# Reshaping a Minibinder for a DUF4160 Protein

Our starting design is an 81-residue minibinder that lays two helices against a DUF4160 domain-containing protein from Acetobacteraceae. Every structure and outcome here comes from computation, with no affinity ever measured.

Target: MPTVLRFAGFRVVIYPNDHHPAHVHVIGGDGEAVFVIGKPARLIRSTGLSARDITTAQDVIEKNAEKLIQEWSAIHGNRN

Starting design: QLSSAERNERQAYILMFTTSLLWDNYSPDSEDEEEQEEYKEVMKLINKIRAIIKNGEDDVEELESLVREILRYVDRKRRAQ

Co-folded model of the target and the binder:
């Protein structure tokens, strides 16, 4: 499982062979949220997470956006 | 008047809707100074929404007012095209 970051019991995952724009899955025991990496992190969809956890995830993704873009590029090459 | 689950779904939708509005209508790297200024104003509004949600507050009227204010910015931008 290509976990690139962990916080507060959640995993931030970048799947191989995914398509642009660069995005991450935030996965917890009760659900998942998907964000386009950026400032702000754009919430694409969410299921099973509280809105408070979603805002926490947004903060973490925004704080780590450069690292996450680098991890995206490492997994998908320089295809963007 | 909304249940806890209904408030949570509405708040998640607001977060998705407002961040999508910003991404769909503004570029953080725009060379247009007016667009950059409006981007910053919309970001301030989004951050107020996030603070309300993060603090566990659920003031439906305040959240709706903030969303409407964001929409006014987007509507003005679209009309200026």
């Amino acid at each position: 499982m290509p976990t690139v970051l962990r916080f507060a019991g959640f995993r931030v995952v970048i799947y191989p062979n995914d398509h642009h724009p660069a995005h991450v899955h935030v996965i917890g025991g009760d659900g998942e949220a998907v964000f386009v990496i950026g400032k702000p992190a754009r919430l694409i969809r969410s299921t099973g997470l509280s809105a408070r956890d979603i805002t926490t995830a947004q903060d973490v993704i925004e704080k780590n956006a450069e690292k996450l873009i680098q991890e995206w590029s490492a997994i998908h090459g320089n295809r963007n | 008047q909304l249940s806890s689950a209904e408030r949570n779904e509405r708040q998640a939708y607001i977060l998705m809707f407002t961040t999508s509005l910003l991404w769909d209508n503004y570029s953080p790297d725009s060379e247009d100074e007016e667009e950059q200024e409006e981007y910053k104003e919309v970001m301030k509004l989004i951050n107020k929404i996030r603070a309300i949600i993060k603090n566990g507050e659920d003031d439906v009227e305040e959240l709706e007012s903030l969303v409407r204010e964001i929409l006014r910015y987007v509507d003005r931008k679209r009309r200026a095209q």

On the binder's first helix, Asn8, Thr19 and Trp23 hydrogen-bond to the target's backbone, while Ser20 and Asp24 engage target Arg42. Binder Leu15 rests against Ile54 and Thr55 of a target helix, and Met16 against Leu43 and Ile44 of a target strand.

On the second helix, Tyr39 and Met43 meet the target loop at Lys39 and Pro40, and Ile53 covers target Ala51 and Thr55. Binder Arg50 forms salt bridges with target Asp59 and Glu62, and Lys54 also pairs with Asp59.

## Round 1

Q: What happens with methionine in place of Leu15, on the binder's first helix?

A: It is predicted to destabilize the complex greatly. Leucine rests against target Ile54 and Thr55, whereas the variant cannot be placed reliably. A flexible, unbranched chain may fill this spot less well, so leucine stays.

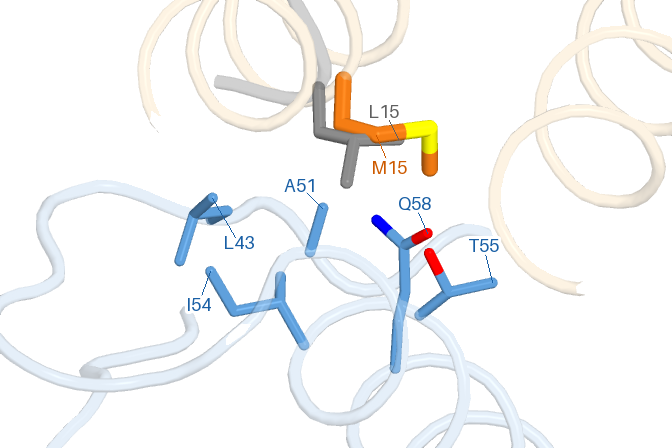
Methionine in place of Leu15, with the old side chain gray, the new one orange, and target residues including Ile54 and Thr55 blue. These views use one predicted model apiece and draw its polar contacts as dashes; the text follows the consensus of the predictions, so the two can differ.

## Round 2

Q: What about serine in place of Gly56, in a binder loop?

A: The substitution is computed to be neutral. Both residues only graze target Arg52, so the added hydroxyl seems to have little to do. Glycine remains.

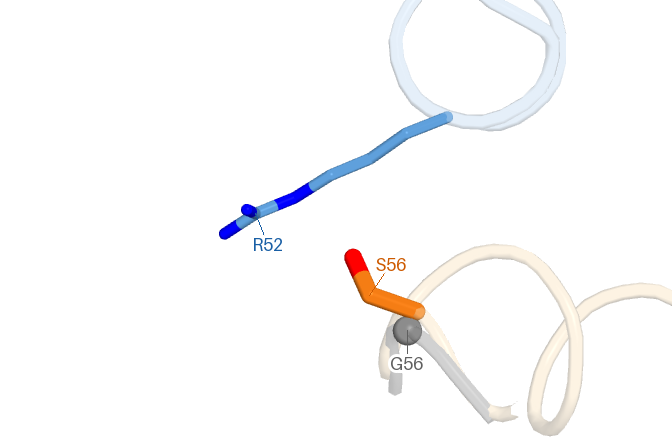
Serine in place of Gly56, beside target Arg52.

## Round 3

Q: How does isoleucine in place of Ala12, on the first helix, fare?

A: It is predicted to stabilize the complex and joins the best design so far. Alanine scarcely reaches target Leu43, Ala51 and Ile54, while isoleucine nestles against the latter two, probably filling a nonpolar gap. Binder Trp23 also settles against target Pro40, although Arg50 and Lys54 lose their salt bridges to target Asp59.

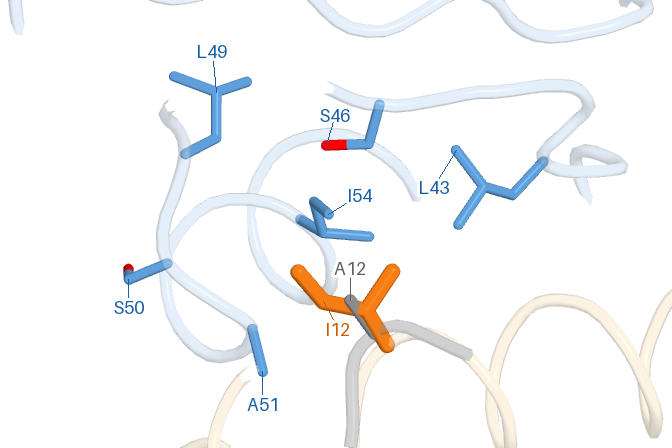
Isoleucine in place of Ala12, near target Leu43, Ala51 and Ile54.

## Round 4

Q: What follows from glutamine in place of Thr19, further along that helix?

A: Predicted stability is essentially unchanged, and threonine stays. In the current model threonine touches target Pro40, whereas glutamine hydrogen-bonds to target Gln58. That gain may be offset as binder Leu15, Ser20 and Leu22 lose contact with target Ile54, Arg42 and Pro40, respectively.

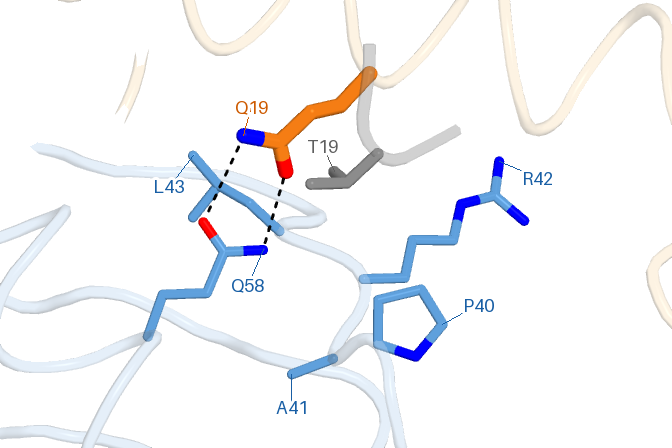
Glutamine in place of Thr19, near target Pro40, Leu43 and Gln58.

## Round 5

Q: Suppose we have leucine in place of Asn8 and phenylalanine in place of Ile53, one on each helix?

A: The pair is computed to be highly unfavorable and is dropped. Asn8 bonds to the backbone of target Leu49 and Ala51, and Ile53 covers Ala51 and Thr55, but the variant has no dependable placement. Leucine's side chain cannot make those bonds, and phenylalanine may be too bulky. This round cannot divide the blame.

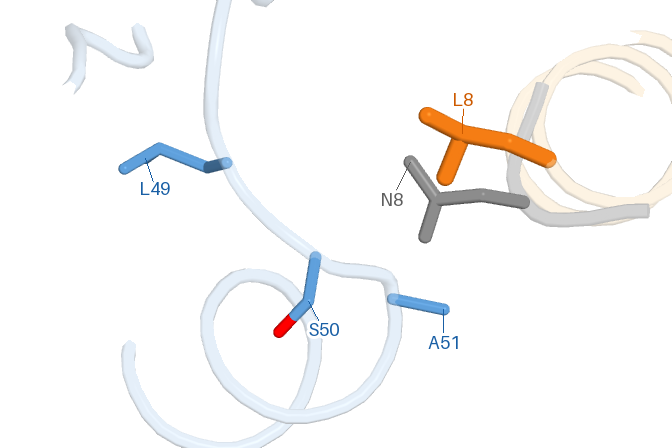
Leucine in place of Asn8, beside target Leu49, Ser50 and Ala51.

## Round 6

Q: What does asparagine in place of Met16 do, midway along the first helix?

A: It is predicted to destabilize the complex severely. Methionine lies on the target strand at Leu43, which asparagine hardly reaches, and binder Ser20 loses its hydrogen bond to target Arg42. This patch appears to need nonpolar cover, and methionine is kept.

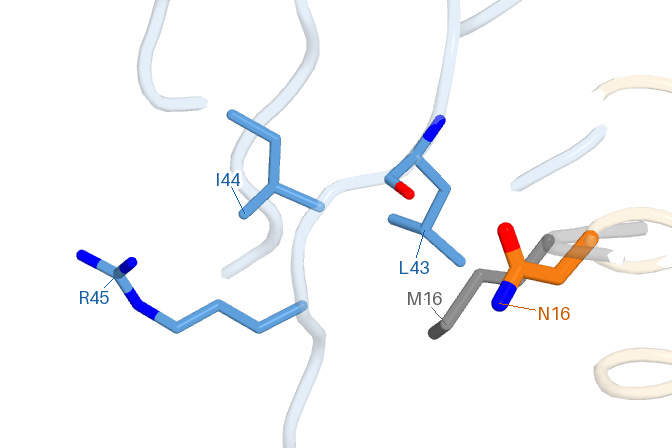
Asparagine in place of Met16, near target Leu43, Ile44 and Arg45.

## Round 7

Q: And glutamate in place of Lys54, on the second helix?

A: This is computed to be very unfavorable, so lysine stays. Lys54 leans on target Thr55 and bonds through its backbone to Arg52, while the variant yields no trustworthy arrangement. Repulsion from nearby target Asp59 is a plausible cause.

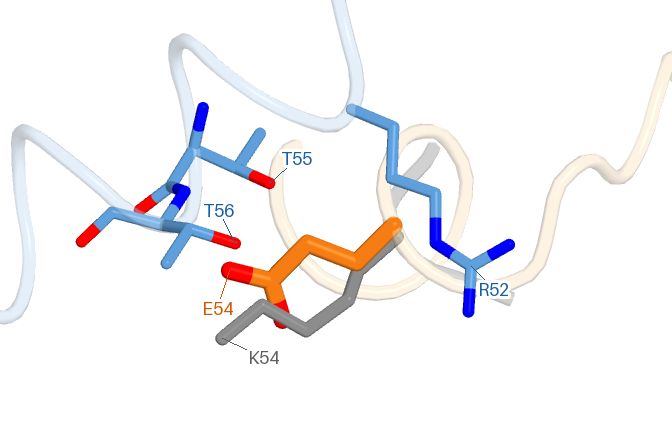
Glutamate in place of Lys54, overlaid on the earlier design's pose beside target Arg52, Thr55 and Thr56.

## Round 8

Q: Back on the first helix, what comes of glutamate in place of Ile12?

A: The substitution is predicted to destabilize the complex greatly and is discarded. Glutamate keeps isoleucine's contact with target Ile54 but loses Ala51. Burying a charge here probably costs more than the new contacts of binder Asn8 and Thr19 repay.

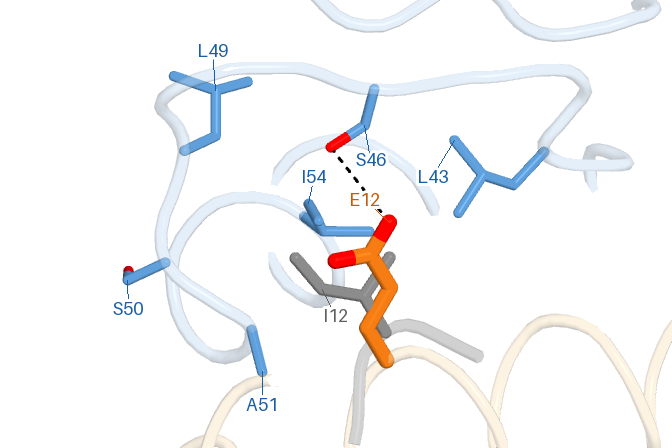
Glutamate in place of Ile12, near target Leu43, Ala51 and Ile54.

## Round 9

Q: How about glutamine in place of both Leu15 and Lys54?

A: Together they are computed to be unfavorable, and neither is kept. Gln15 trades leucine's contacts with target Ile54 and Thr55 for a hydrogen bond to Gln58. Gln54 retains the backbone bond to target Arg52 and exchanges contact with Thr55 for a bond to Thr56. Binder Ile53 also leaves Thr55. Lost packing may outweigh the polar gains, but neither substitution is tested alone.

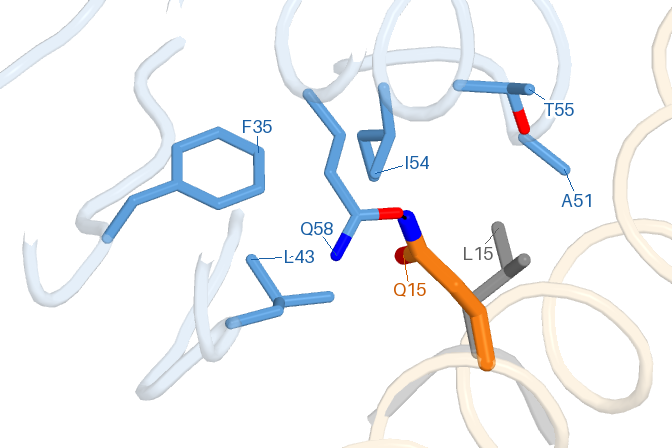
Glutamine in place of Leu15, near target Ile54, Thr55 and Gln58.

## Round 10

Q: What do you expect from arginine in place of Ile12?

A: It is computed to be strongly unfavorable, and isoleucine remains. Arginine preserves the contacts with target Ala51 and Ile54 and adds a hydrogen bond to Ser46, but binder Asn8 loses its bond to the target's Leu49 backbone. The site seems to prefer a nonpolar side chain to either charge.

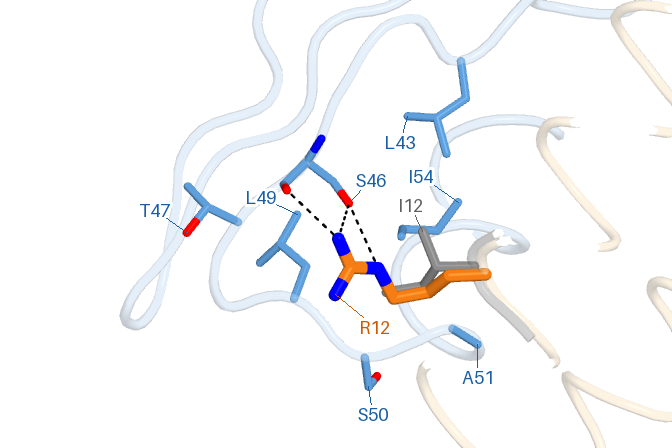
Arginine in place of Ile12, near target Ser46, Leu49, Ala51 and Ile54.

## Round 11

Q: On the second helix, what is the effect of methionine in place of Ile53?

A: Methionine is predicted to destabilize the complex sharply and is set aside. Isoleucine fits against target Ala51 and Thr55, whereas the variant's position is uncertain. Both residues are nonpolar, which suggests that shape matters here.

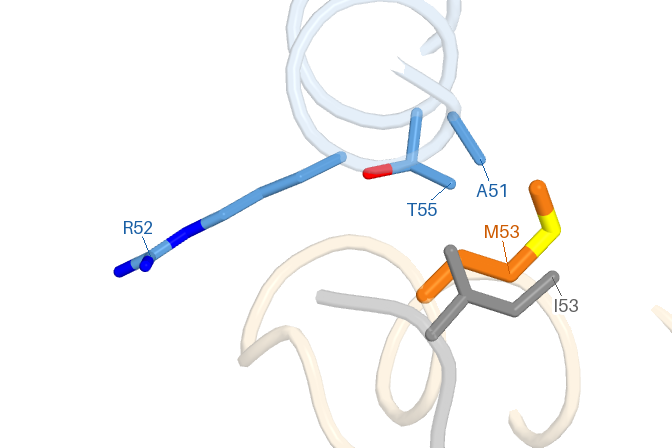
Methionine in place of Ile53, overlaid on the earlier design's pose beside target Ala51, Arg52 and Thr55.

## Round 12

Q: And with tyrosine in place of Ile53?

A: The result is computed to be highly unfavorable, so isoleucine stays. No credible binding geometry emerges to compare with isoleucine's seat on target Ala51 and Thr55. A large ring may not fit so close to the target helix.

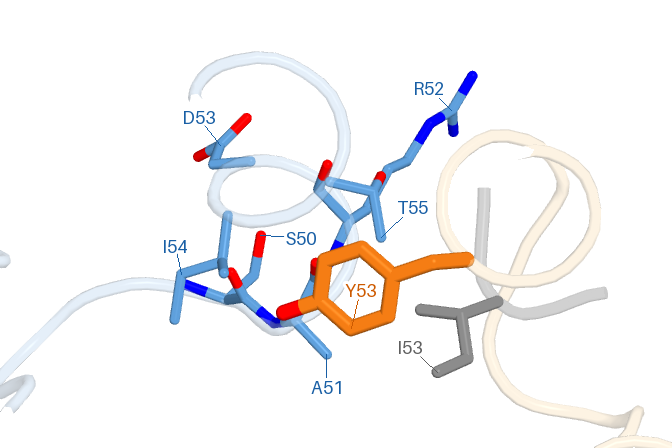
Tyrosine in place of Ile53, overlaid on the earlier design's pose near target Ala51, Arg52 and Thr55.

## Round 13

Q: What happens with arginine in place of Tyr39, earlier in the second helix?

A: It is computed to be favorable and enters the best design so far. Both residues hydrogen-bond to the backbone of target Lys39, so the local contact does not explain the gain. Binder Arg50 and Lys54 regain their salt bridges to target Asp59, which may help, although Arg50 loses a bond to target Gln58 and Trp23 leaves target Val36.

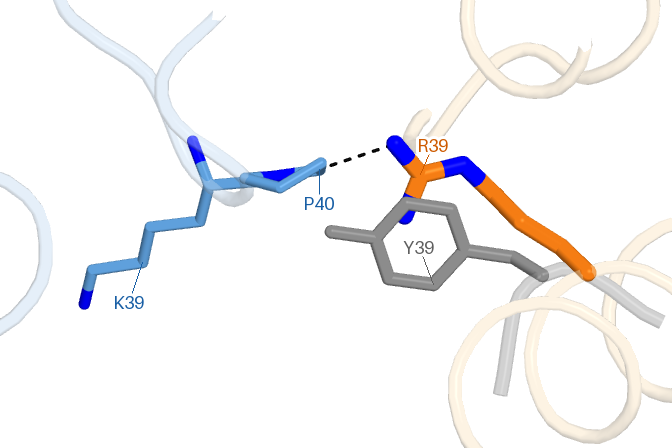
Arginine in place of Tyr39, beside target Lys39 and Pro40.

## Round 14

Q: With Arg39 now in the binder, how does glutamine in place of Thr19 fare?

A: Here it is predicted to destabilize the complex greatly and is not adopted. Contact with target Pro40 again gives way to a bond with Gln58, and binder Leu15 loses target Ile54. These contacts do not explain why the outcome differs so much from round 4.

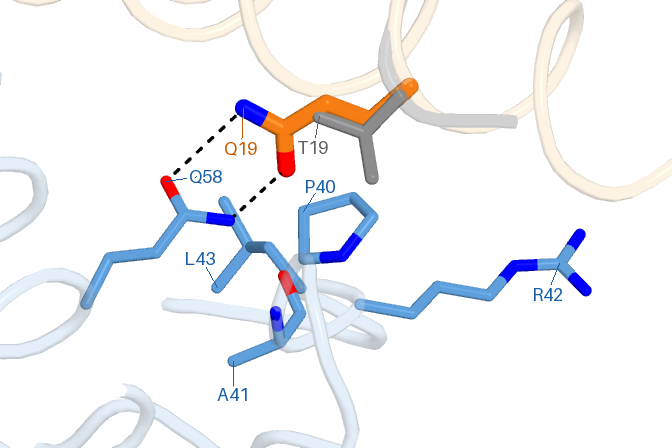
Glutamine in place of Thr19, near target Pro40, Arg42 and Gln58.

## Round 15

Q: What if isoleucine in place of Met16 accompanies glutamine in place of Thr19?

A: The pair is predicted to stabilize the complex, and both carry forward. Ile16 covers target Leu43 and Ile44, where methionine by now touches only Leu43. Gln19 gives up threonine's contact with target Pro40 and bonds to both Gln58 and the Leu43 backbone. Binder Leu15 shifts from target Ile54 to Leu43, while Ser20 and Leu22 lose contacts.

Only Ile16 separates this design from round 14, so it makes the difference when Gln19 is present, perhaps by seating the helix so glutamine reaches the strand. Its effect alongside threonine is untested.

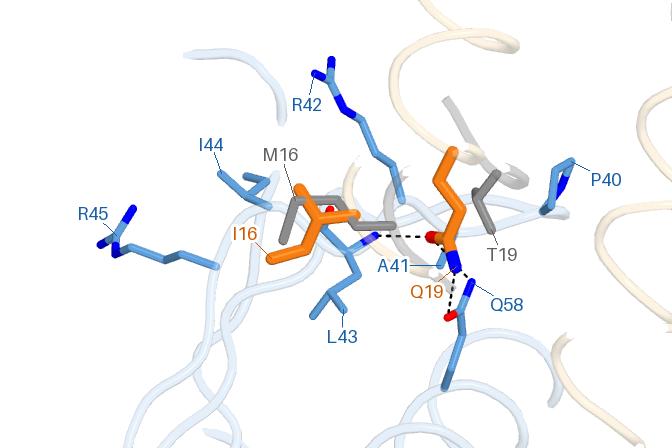
Isoleucine in place of Met16 and glutamine in place of Thr19, near target Leu43, Ile44 and Gln58.

## Round 16

Q: What does histidine in place of Lys54 do on the second helix?

A: It is computed to make little difference, and lysine stays. Histidine keeps the backbone bond to target Arg52, loses the Asp59 salt bridge, and hydrogen-bonds to Thr55 and Thr56. Binder Leu15 slips off Thr55. The gains and losses apparently balance.

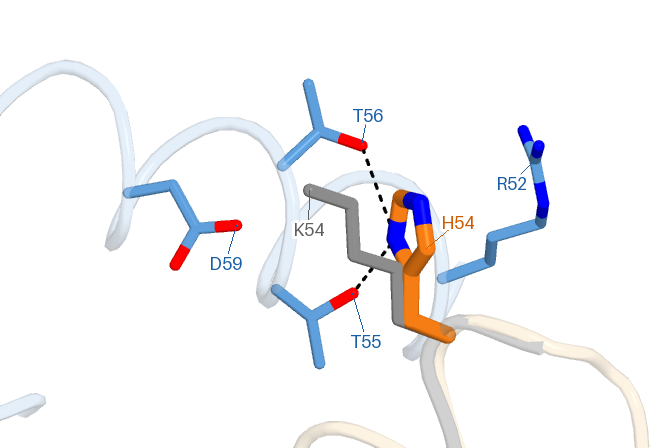
Histidine in place of Lys54, near target Arg52, Thr55, Thr56 and Asp59.

## Round 17

Q: How about histidine in place of Gln11 and tyrosine in place of Trp23, both on the first helix?

A: The combination is predicted to destabilize the complex and is dropped. Either residue at position 11 merely brushes target Ala51. Tyrosine keeps tryptophan's contacts with target Val36 and Arg42 and bonds to the Pro40 backbone, while binder Leu22, Asp24 and Arg39 gain contacts. None of this explains the decline or assigns it to one substitution.

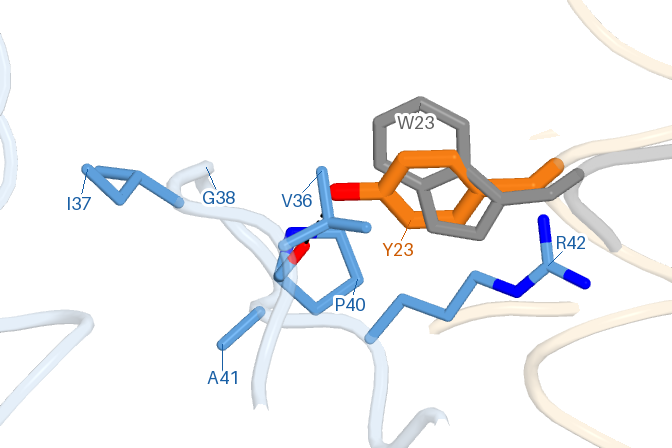
Tyrosine in place of Trp23, near target Val36, Pro40 and Arg42.

## Round 18

Q: What follows from aspartate in place of Trp23 with leucine in place of Arg50, one on each helix?

A: They are computed to be very unfavorable together, and neither stays. Trp23 lies against target Val36 and Arg42, and Arg50 touches Gln58 and pairs with Asp59 and Glu62. The variant cannot be positioned with any certainty. Losing the ring, the positive charge or both could be responsible.

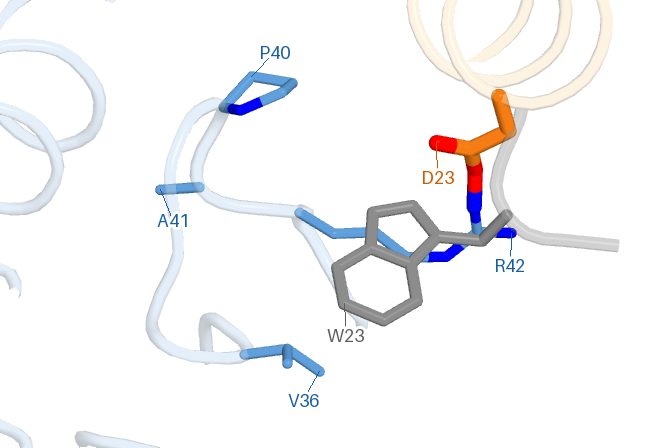
Aspartate in place of Trp23, near target Val36, Pro40 and Arg42.

## Round 19

Q: And phenylalanine in place of Trp23 with histidine in place of Ile53?

A: This pair is predicted to destabilize the complex severely and is discarded. Phe23 keeps target Arg42 but swaps Val36 for Pro40, and His53 keeps target Ala51 but loses Thr55. Binder Leu15 and Ile16 lose target Leu43 and Ile44, respectively. Looser packing is a likely cause, though the substitutions' shares are unknown.

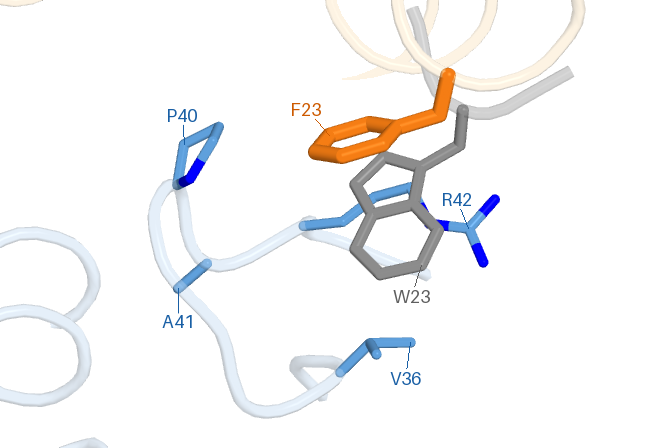
Phenylalanine in place of Trp23, near target Val36, Pro40 and Arg42.

## What this target wants

The best design overall comes from round 15 and carries Ile12, Ile16, Gln19 and Arg39. Its interface is modelled with confidence, and its complex is predicted to be far more stable than the starting one.

Final design: QLSSAERNERQIYILIFTQSLLWDNYSPDSEDEEEQEERKEVMKLINKIRAIIKNGEDDVEELESLVREILRYVDRKRRAQ

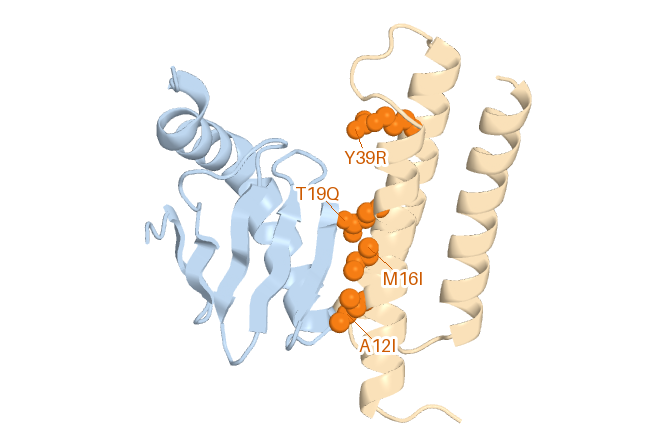
The whole final complex, with the target pale blue, the binder pale orange and side chains that differ from the start as orange spheres.

The predictions favor branched, nonpolar side chains at the center. Binder Ile12, Leu15, Ile16 and Ile53 together cover target Leu43, Ile44, Ala51, Ile54 and Thr55.

Around them, the favored design uses the amides of Asn8 and Gln19 to bond to the target's backbone, though Gln19 appears in an improved design only alongside Ile16. It keeps the large ring of Trp23 against target Val36 and Arg42, and nonpolar Met43 against Pro40. Positive Arg50 and Lys54 face the target's acidic patch at Asp59 and Glu62, with histidine tolerated at binder position 54. Arginine is preferred to tyrosine at position 39, although it makes no clear contact in the final model.

On the binder, the predictions argue against either charge at position 12, methionine at 15, a short polar residue at 16, a flexible or aromatic chain at 53, and an acid at 54. They also suggest that a new hydrogen bond is seldom enough when it disturbs the nonpolar fit.